A tryptophan on a beta strand was the landmark of this site on pyrimidine/purine nucleoside phosphorylase from Synergistota. The site also took in charged loops and a hydrophobic pocket lined by strand residues.

Target sequence: MNVIKNVDIAVNANVYNDGKVTSRTFWTKEGMKKTIGILLPGRYSFSTDGEEKVEITSGFIEVKIHPSCSWVRYGEGEFYVLPASTSFELQCKEIVEYVCSYSNN

Starting nanobody (VHH), numbered sequentially along the chain: DVQLVESGGGLVQAGGSLRLSCAASGFTFSDWYMYWGRQAPGKGREWVSGINLDGSRTAYASSVKGRFTISRDNAKNTLYLQMNNLKPEDTALYYCARDGDPKNPFSNSYYWGQGTQVTVSS

The two are predicted to dock like this:
């Protein structure tokens, strides 16, 4: 079981897409803000502000990052990077869990 | 409206000290993580330090650890940065920040103040 130790964690979750996507904000001992989240099966469209790294902790997800037309598949232990100010699509046939790290300084 | 107003910047010789303040209004200050950032001329904005709600947890960039101390006074809605042993490379516009409101699971934005200039001469 993977454990992130010594964090502050927000008591209330962030809820999006009618509950199909949820996340919880936490801060590491080093002061880094992250979110840990769940996507239910579905297809989603989002955009970024700054650059982000998304690490998949459970399940398989397909990602299409504009301007690419190609879907790329990621599973447990893999990650992808979302460029700043970028649109992208996600799709998954199962529950996907992830940790998102933010690097927009 | 979220407002963050920094003060306390100025010109100081290398090895000197300054104390920055950030007055916060328009939100419940004690409910939020707060940060200091800086931007040197011609460079991107850099995270400097962060502090949790009650000040029991603080964090620093490696370049300032041991020299800078972040603190907060929740009764006065004020964030502080004590800067000691200043170096020319610390020259930058310094601003305080609060997390922005999330719009989707992958958005990340901040409310920033206007900044206060710190100039360290050799």
């Amino acid at each position: 079981m993977n454990v992130i130790k010594n964090v502050d964690i927000a008591v209330n979750a962030n809820v999006y897409n009618d509950g199909k996507v949820t996340s919880r904000t936490f801060w590491t001992k080093e002061g880094m803000k992250k979110t840990i989240g769940i996507l239910l099966p579905g297809r989603y469209s989002f955009s970024t502000d700054g650059e982000e790294k998304v690490e998949i902790t459970s399940g398989f997800i397909e990602v299409k990052i504009h301007p690419s037309c190609s879907w790329v598949r990621y599973g447990e232990g893999e990650f992808y990077v979302l460029p700043a100010s970028t649109s992208f699509e996600l799709q998954c046939k199962e529950i996907v869990e992830y940790v998102c790290s933010y690097s927009n300084n | 409206d979220v407002q963050l107003v920094e003060s306390g910047g100025g010109l100081v010789q290398a090895g000197g000290s300054l104390r920055l303040s950030c007055a916060a209004s328009g939100f419940t200050f004690s409910d939020w993580y707060m940060y200091w950032g800086r931007q040197a001329p011609g460079k991107g904005r850099e995270w400097v330090s962060g502090i949790n709600l009650d000040g029991s947890r603080t964090a620093y960039a490696s370049s300032v650890k041991g020299r800078f101390t972040i603190s907060r006074d929740n009764a006065k809605n004020t964030l502080y940065l004590q800067m000691n042993n200043l170096k020319p490379e610390d020259t930058a516009l310094y601003y305080c920040a609060r997390d922005g409101d999330p719009k989707n699971p992958f958005s990340n934005s901040y409310y920033w103040g206007q900044g206060t200039q710190v100039t360290v001469s050799s």

All structures and binding effects described here were computed, not measured.

The binder's CDR1 and CDR2 met the target around that tryptophan, Trp27, and Asp8, while CDR3 reached the pocket around Phe46. Each candidate was made from the incumbent, the best design so far, and compared with it.

The first candidate had tryptophan in place of Phe106, a CDR3 residue nestled among the target's Phe46, Val54, Leu82, Phe88, Leu90 and Tyr98. The mutation was predicted to be neutral and was not kept. The indole retained most of those neighbors and traded Leu82 for Leu39 and Cys100, while binder Ser107 gained a hydrogen bond to target Asp49. The pocket apparently accepted a larger aromatic without rewarding it.

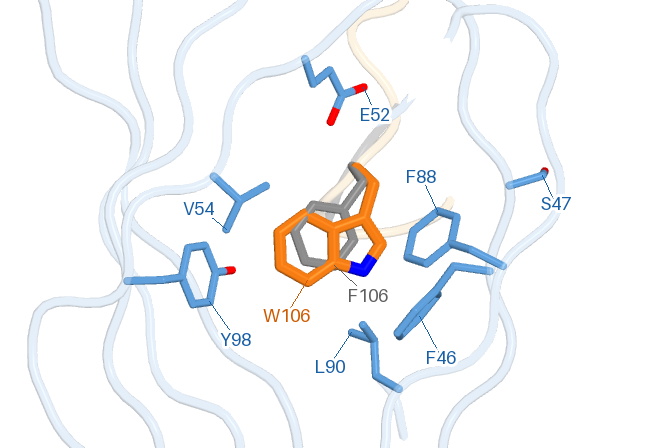
Tryptophan (orange) in place of Phe106 (gray), with target residues in blue, including Phe46, Phe88 and Tyr98. Only one of the repeated predictions is pictured each time, with dashes for its possible hydrogen bonds; the description keeps to bonds found in a majority of the models.

Next came tyrosine in place of Arg57, which reached from CDR2 to hydrogen-bond with target Asn6 and lie against Val7, Asp8 and Lys29. The calculation strongly disfavored it. No reliable pose emerged; a rigid, neutral ring was probably a poor substitute for a flexible cation near Asp8.

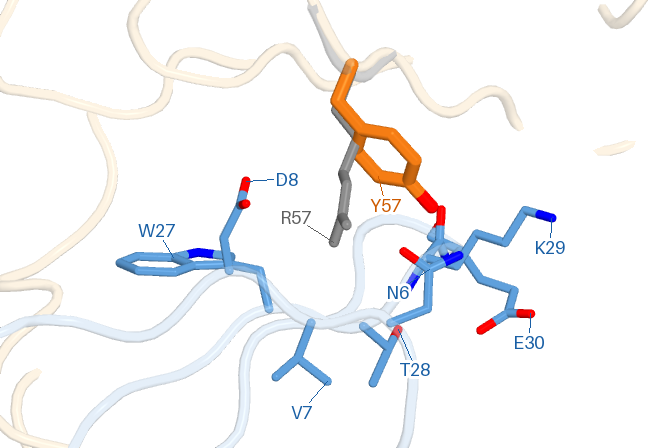
Tyrosine in place of Arg57, overlaid on the incumbent's pose near target Asn6, Asp8 and Lys29.

Leucine in place of Asn108 changed a CDR3 residue that hydrogen-bonded to target Lys33 and, through its backbone, to Asp49. This candidate outperformed the starting design in silico and became the incumbent. Leucine gave up those bonds and rested against target Lys33 and Tyr102, while binder Ser107 bonded to Asp49 and binder Tyr110 to the backbone of target Asn105. The lysine's methylenes and the tyrosine ring may have suited a nonpolar neighbor.

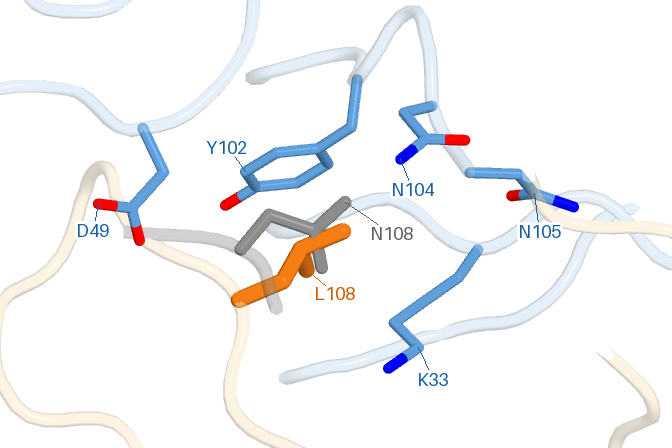
Leucine in place of Asn108, with target Lys33, Asp49 and Tyr102.

In CDR1, isoleucine was tried in place of Tyr33, which hydrogen-bonded to target Asp8 and leaned on Trp27. The result was expected to be a much weaker binder. It could not be placed with confidence, perhaps because a short, branched side chain supplied neither ring nor hydroxyl.

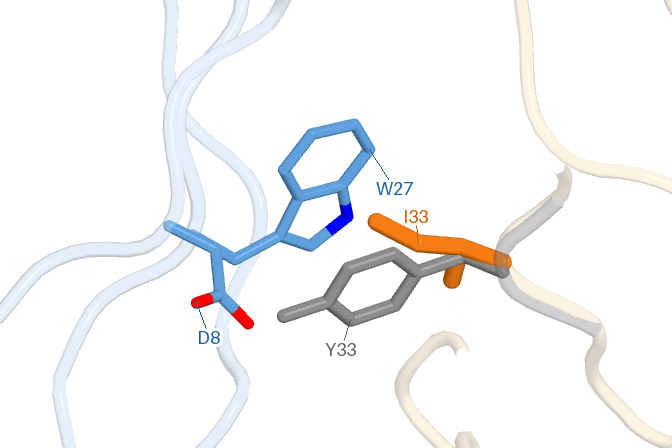
Isoleucine in place of Tyr33, overlaid on the incumbent's pose beside target Asp8 and Trp27.

Phenylalanine in place of Tyr33 removed only the hydroxyl from that partner of target Asp8 and Trp27. It underperformed by a wide margin in silico. The pose was uncertain despite the retained ring, suggesting that the hydrogen bond to Asp8 mattered.

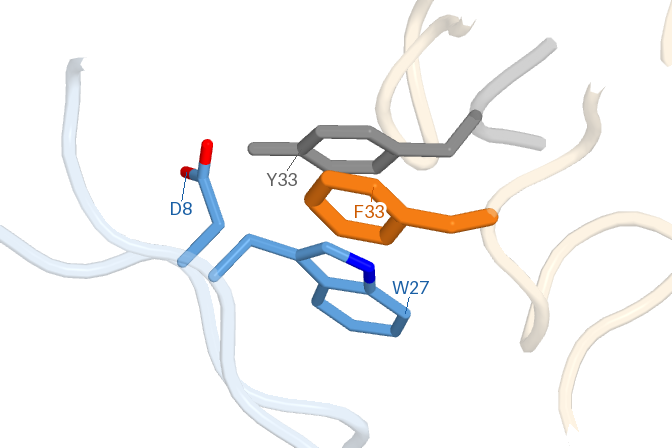
Phenylalanine in place of Tyr33, with target Asp8 and Trp27.

Glycine in place of Asn52 deleted a CDR2 side chain that also hydrogen-bonded to target Asp8. The calculation favored this mutation, and it was carried forward. Glycine made no lasting target contact, and binder Tyr110 lost its bond to target Asn105, so the contacts did not explain the gain.

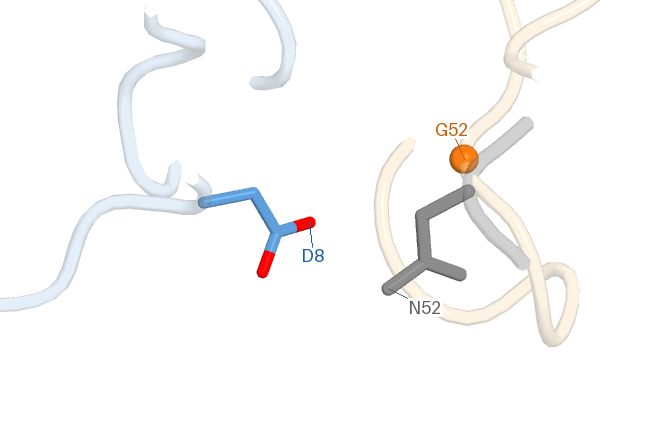
Glycine in place of Asn52, near target Asp8.

Serine in place of Pro105 altered a CDR3 residue seated against the target's Tyr16, Val21 and Phe46. The mutation was predicted to be deleterious. Serine only grazed Val15 and Tyr16, the binder shifted, its Asn104 lost target Phe46 and Ser47, and its Phe106 lost Val54. Proline probably provided both nonpolar surface and loop shape.

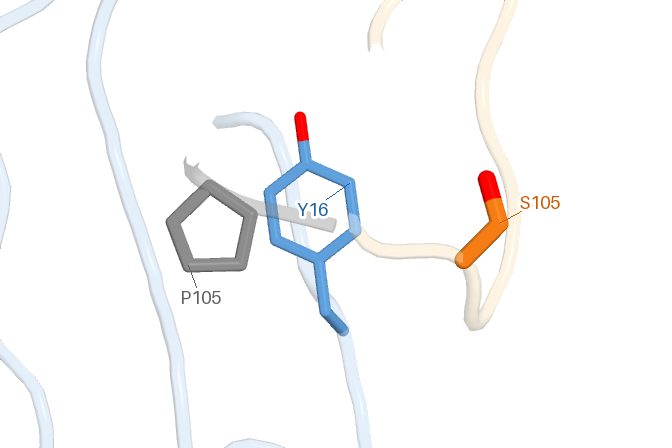
Serine in place of Pro105 near target Tyr16, with the incumbent overlaid on the new pose.

Another candidate carried leucine in place of Phe106, the ring among target Phe46, Phe88 and Tyr98. It was heavily disfavored by the calculation. No dependable pose was found, suggesting that hydrophobicity alone did not satisfy the pocket.

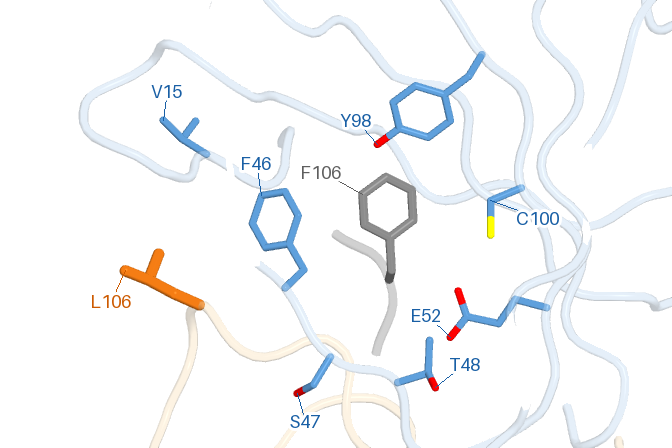
Leucine in place of Phe106, overlaid on the incumbent's pose near target Phe46, Tyr98 and Cys100.

Lysine went in place of Ser107, a CDR3 residue in light contact with target Ser47, Asp49 and Glu52. Expected to be a stronger binder, this candidate took over as incumbent. Lysine formed a salt bridge with Asp49, hydrogen-bonded to Ser47 and lay along Thr48. Its reach and positive charge plausibly suited this acidic edge of the pocket.

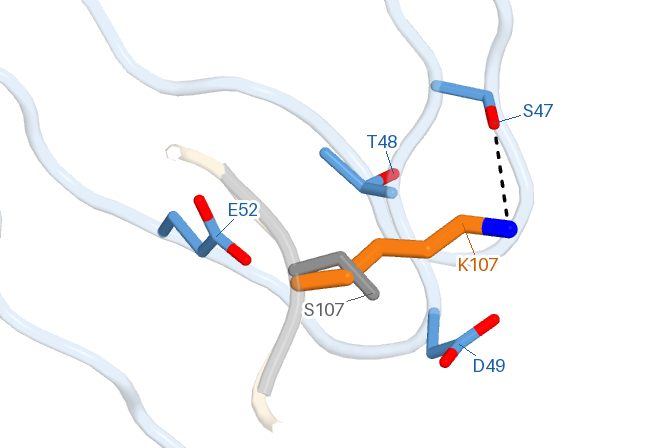
Lysine in place of Ser107, with target Ser47, Thr48, Asp49 and Glu52.

Proline in place of Asp101 changed a CDR3 position with no persistent target contact. The calculation had no real preference, so the incumbent stayed. The new proline also stood clear of the target, and a new contact between binder Pro102 and target Tyr16 brought no evident benefit.

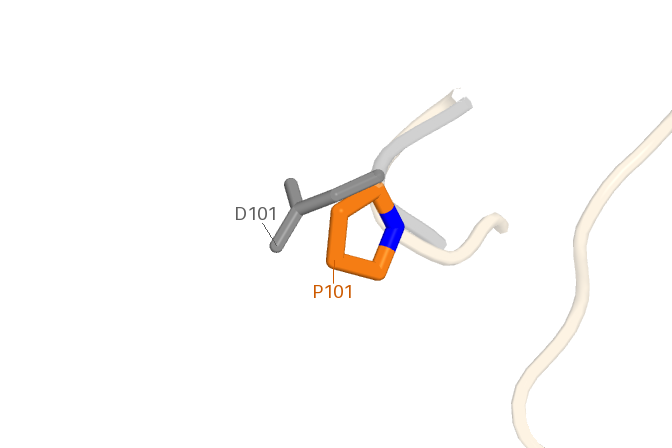
Proline in place of Asp101, with no target residue close enough to draw.

Isoleucine in place of Tyr35 replaced a CDR1 side chain hydrogen-bonded to target Trp27. It was predicted to be strongly deleterious. The complex had no trustworthy pose, possibly because isoleucine lacked the length and polar tip for that bond.

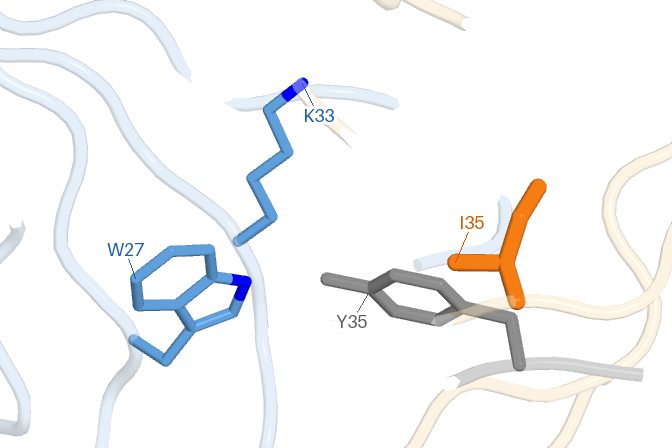
Isoleucine in place of Tyr35, with target Trp27 and Lys33.

Glutamate in place of Asp99 lengthened the CDR3 residue that formed a salt bridge with target Lys33. This candidate underperformed in silico. The bridge survived and a contact with target Trp27 appeared, leaving no obvious cause, though the longer chain may have been costlier to hold in position.

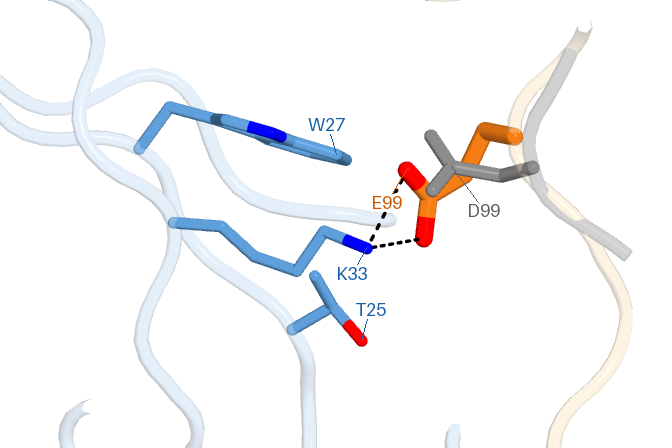
Glutamate in place of Asp99, with target Thr25, Trp27 and Lys33.

Methionine was tried in place of Phe106, whose pocket neighbors by then included target Cys100. A much weaker binder was predicted. The pose moved, and methionine lay against target Val15, bonded to it backbone to backbone. Binder Pro102 lost target Asn14, and binder Asn104 lost Phe46 and Ser47. A flexible chain seemed unable to anchor the loop in the pocket.

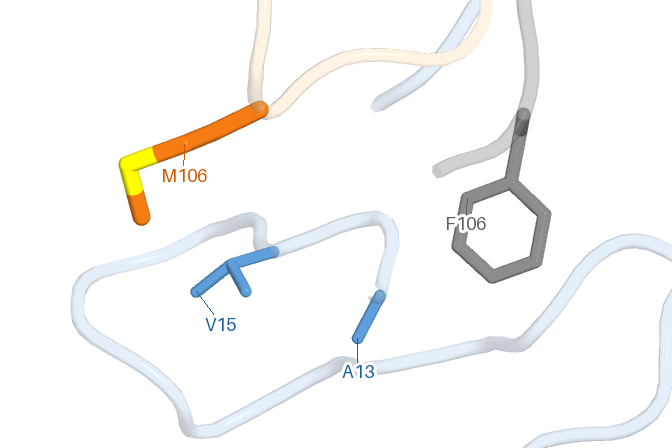
Methionine in place of Phe106 near target Ala13 and Val15, with the incumbent overlaid on the new pose.

Phenylalanine in place of Pro105 enlarged the residue that touched target Tyr16, Val21 and Phe46 and whose backbone bonded to Tyr102. The calculation disfavored it sharply. The ring merely brushed Tyr16 and Phe46, and binder Asn104 and Lys107 lost their hydrogen bonds to target Ser47. It probably could not fit where proline had sat.

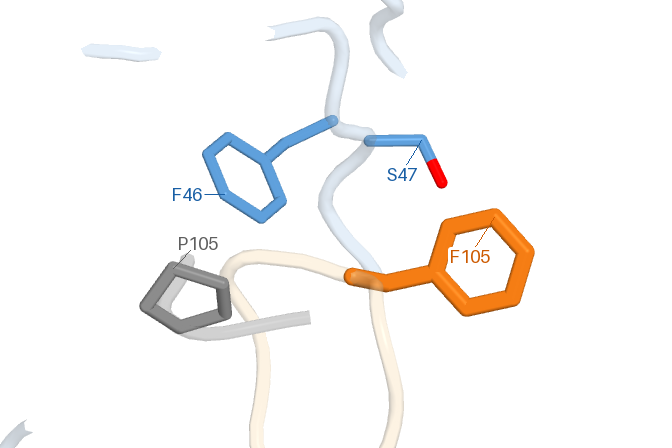
Phenylalanine in place of Pro105 near target Phe46 and Ser47, with the incumbent overlaid on the new pose.

Leucine in place of Pro105 offered an aliphatic side chain to the same target patch. In silico, it greatly underperformed the incumbent. Leucine reached Tyr16, Phe46 and Tyr98 but lost Val21 and the bond to Tyr102. Binder Phe106 lost target Tyr98, and binder Asn104 its bond to Ser47. As with serine and phenylalanine, the disturbed neighbors implied that proline shaped the loop.

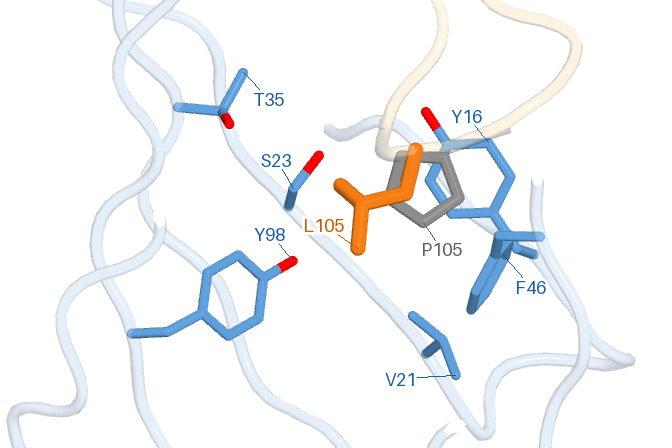
Leucine in place of Pro105, with target Tyr16, Val21, Phe46 and Tyr98.

In CDR2, tryptophan went in place of Ala59, which rested on target Gly31. The mutation was predicted to be highly deleterious. Tryptophan touched target Glu30 and Gly31 and bonded to the backbone of Lys29 and Glu30, but binder Arg57 lost its packing against Val7 and Asp8 and its bond to Trp27. The added bulk seemingly displaced a more valuable neighbor.

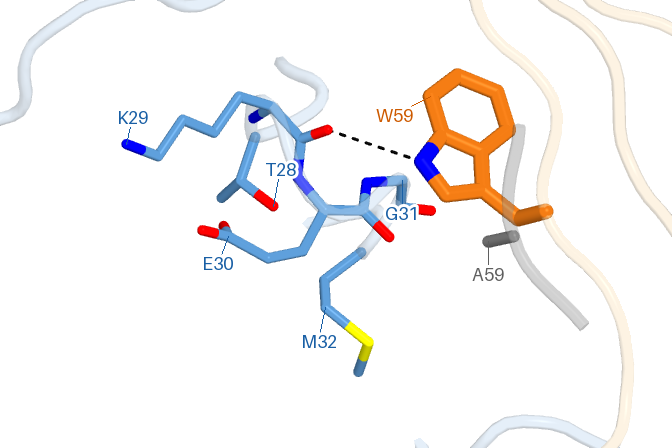
Tryptophan in place of Ala59, with target Lys29, Glu30 and Gly31.

Glutamate in place of Arg57 reversed the charge of a residue that by then formed a salt bridge with target Asp8 and bonded to the backbone of Asn6, Trp27 and Thr28. This candidate was expected to bind far more weakly. Its pose was unresolved, consistent with repulsion from Asp8 and the loss of arginine's hydrogen-bond donors.

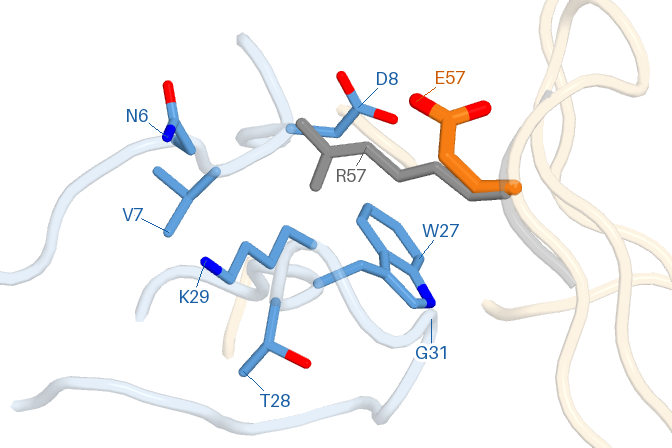
Glutamate in place of Arg57, overlaid on the incumbent's pose near target Asn6, Asp8 and Trp27.

Leucine in place of Phe106, the occupant of the pocket around target Phe46, was revisited with binder Lys107 present. The calculation strongly disfavored it. In a shifted pose, leucine's backbone bonded to that of target Val15, binder Lys107 and Leu108 met Tyr16, and binder Pro102 and Asn104 lost their contacts. The resemblance to methionine suggested that seating the loop required an aromatic ring.

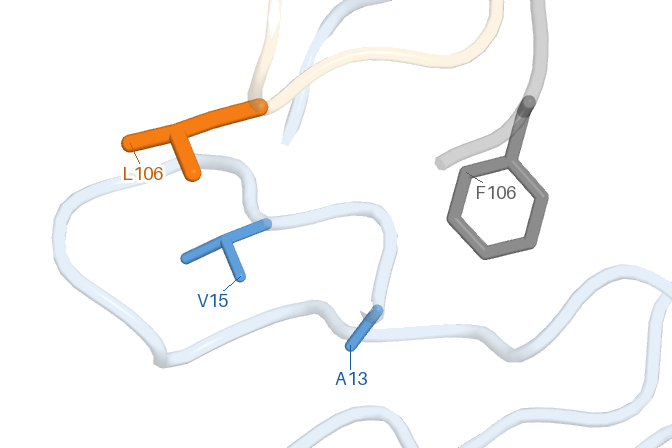
Leucine in place of Phe106 near target Ala13 and Val15, with the incumbent overlaid on the new pose.

The best design combined glycine in place of Asn52, lysine in place of Ser107 and leucine in place of Asn108. It far outperformed the start in silico, and its interface was predicted with confidence.

Final sequence: DVQLVESGGGLVQAGGSLRLSCAASGFTFSDWYMYWGRQAPGKGREWVSGIGLDGSRTAYASSVKGRFTISRDNAKNTLYLQMNNLKPEDTALYYCARDGDPKNPFKLSYYWGQGTQVTVSS

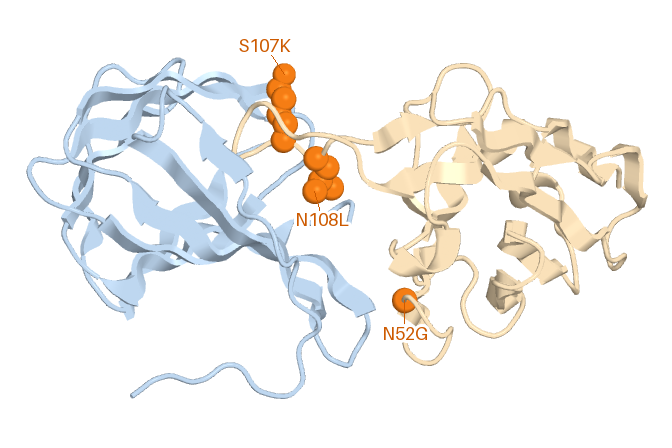
The final complex, with the target pale blue, the binder pale orange and the mutated side chains as orange spheres.

Overall, the predictions favored a binder with an aromatic ring at position 106 in the target's hydrophobic pocket, preceded by proline at 105. Phenylalanine sufficed, and tryptophan added nothing. Around the pocket, they favored lysine at 107 for target Asp49, nonpolar leucine at 108 against Lys33 and Tyr102, and aspartate over glutamate at 99 for Lys33. Facing target Asp8 and Trp27, they preferred hydrogen-bonding tyrosines at 33 and 35 and arginine at 57, with glycine at 52 and a small residue at 59. The changes to avoid, by the same calculations, were nonaromatic side chains at 106, replacement of binder Pro105 or Arg57, loss of the CDR1 tyrosines' hydrogen bonds, and tryptophan-sized bulk at 59.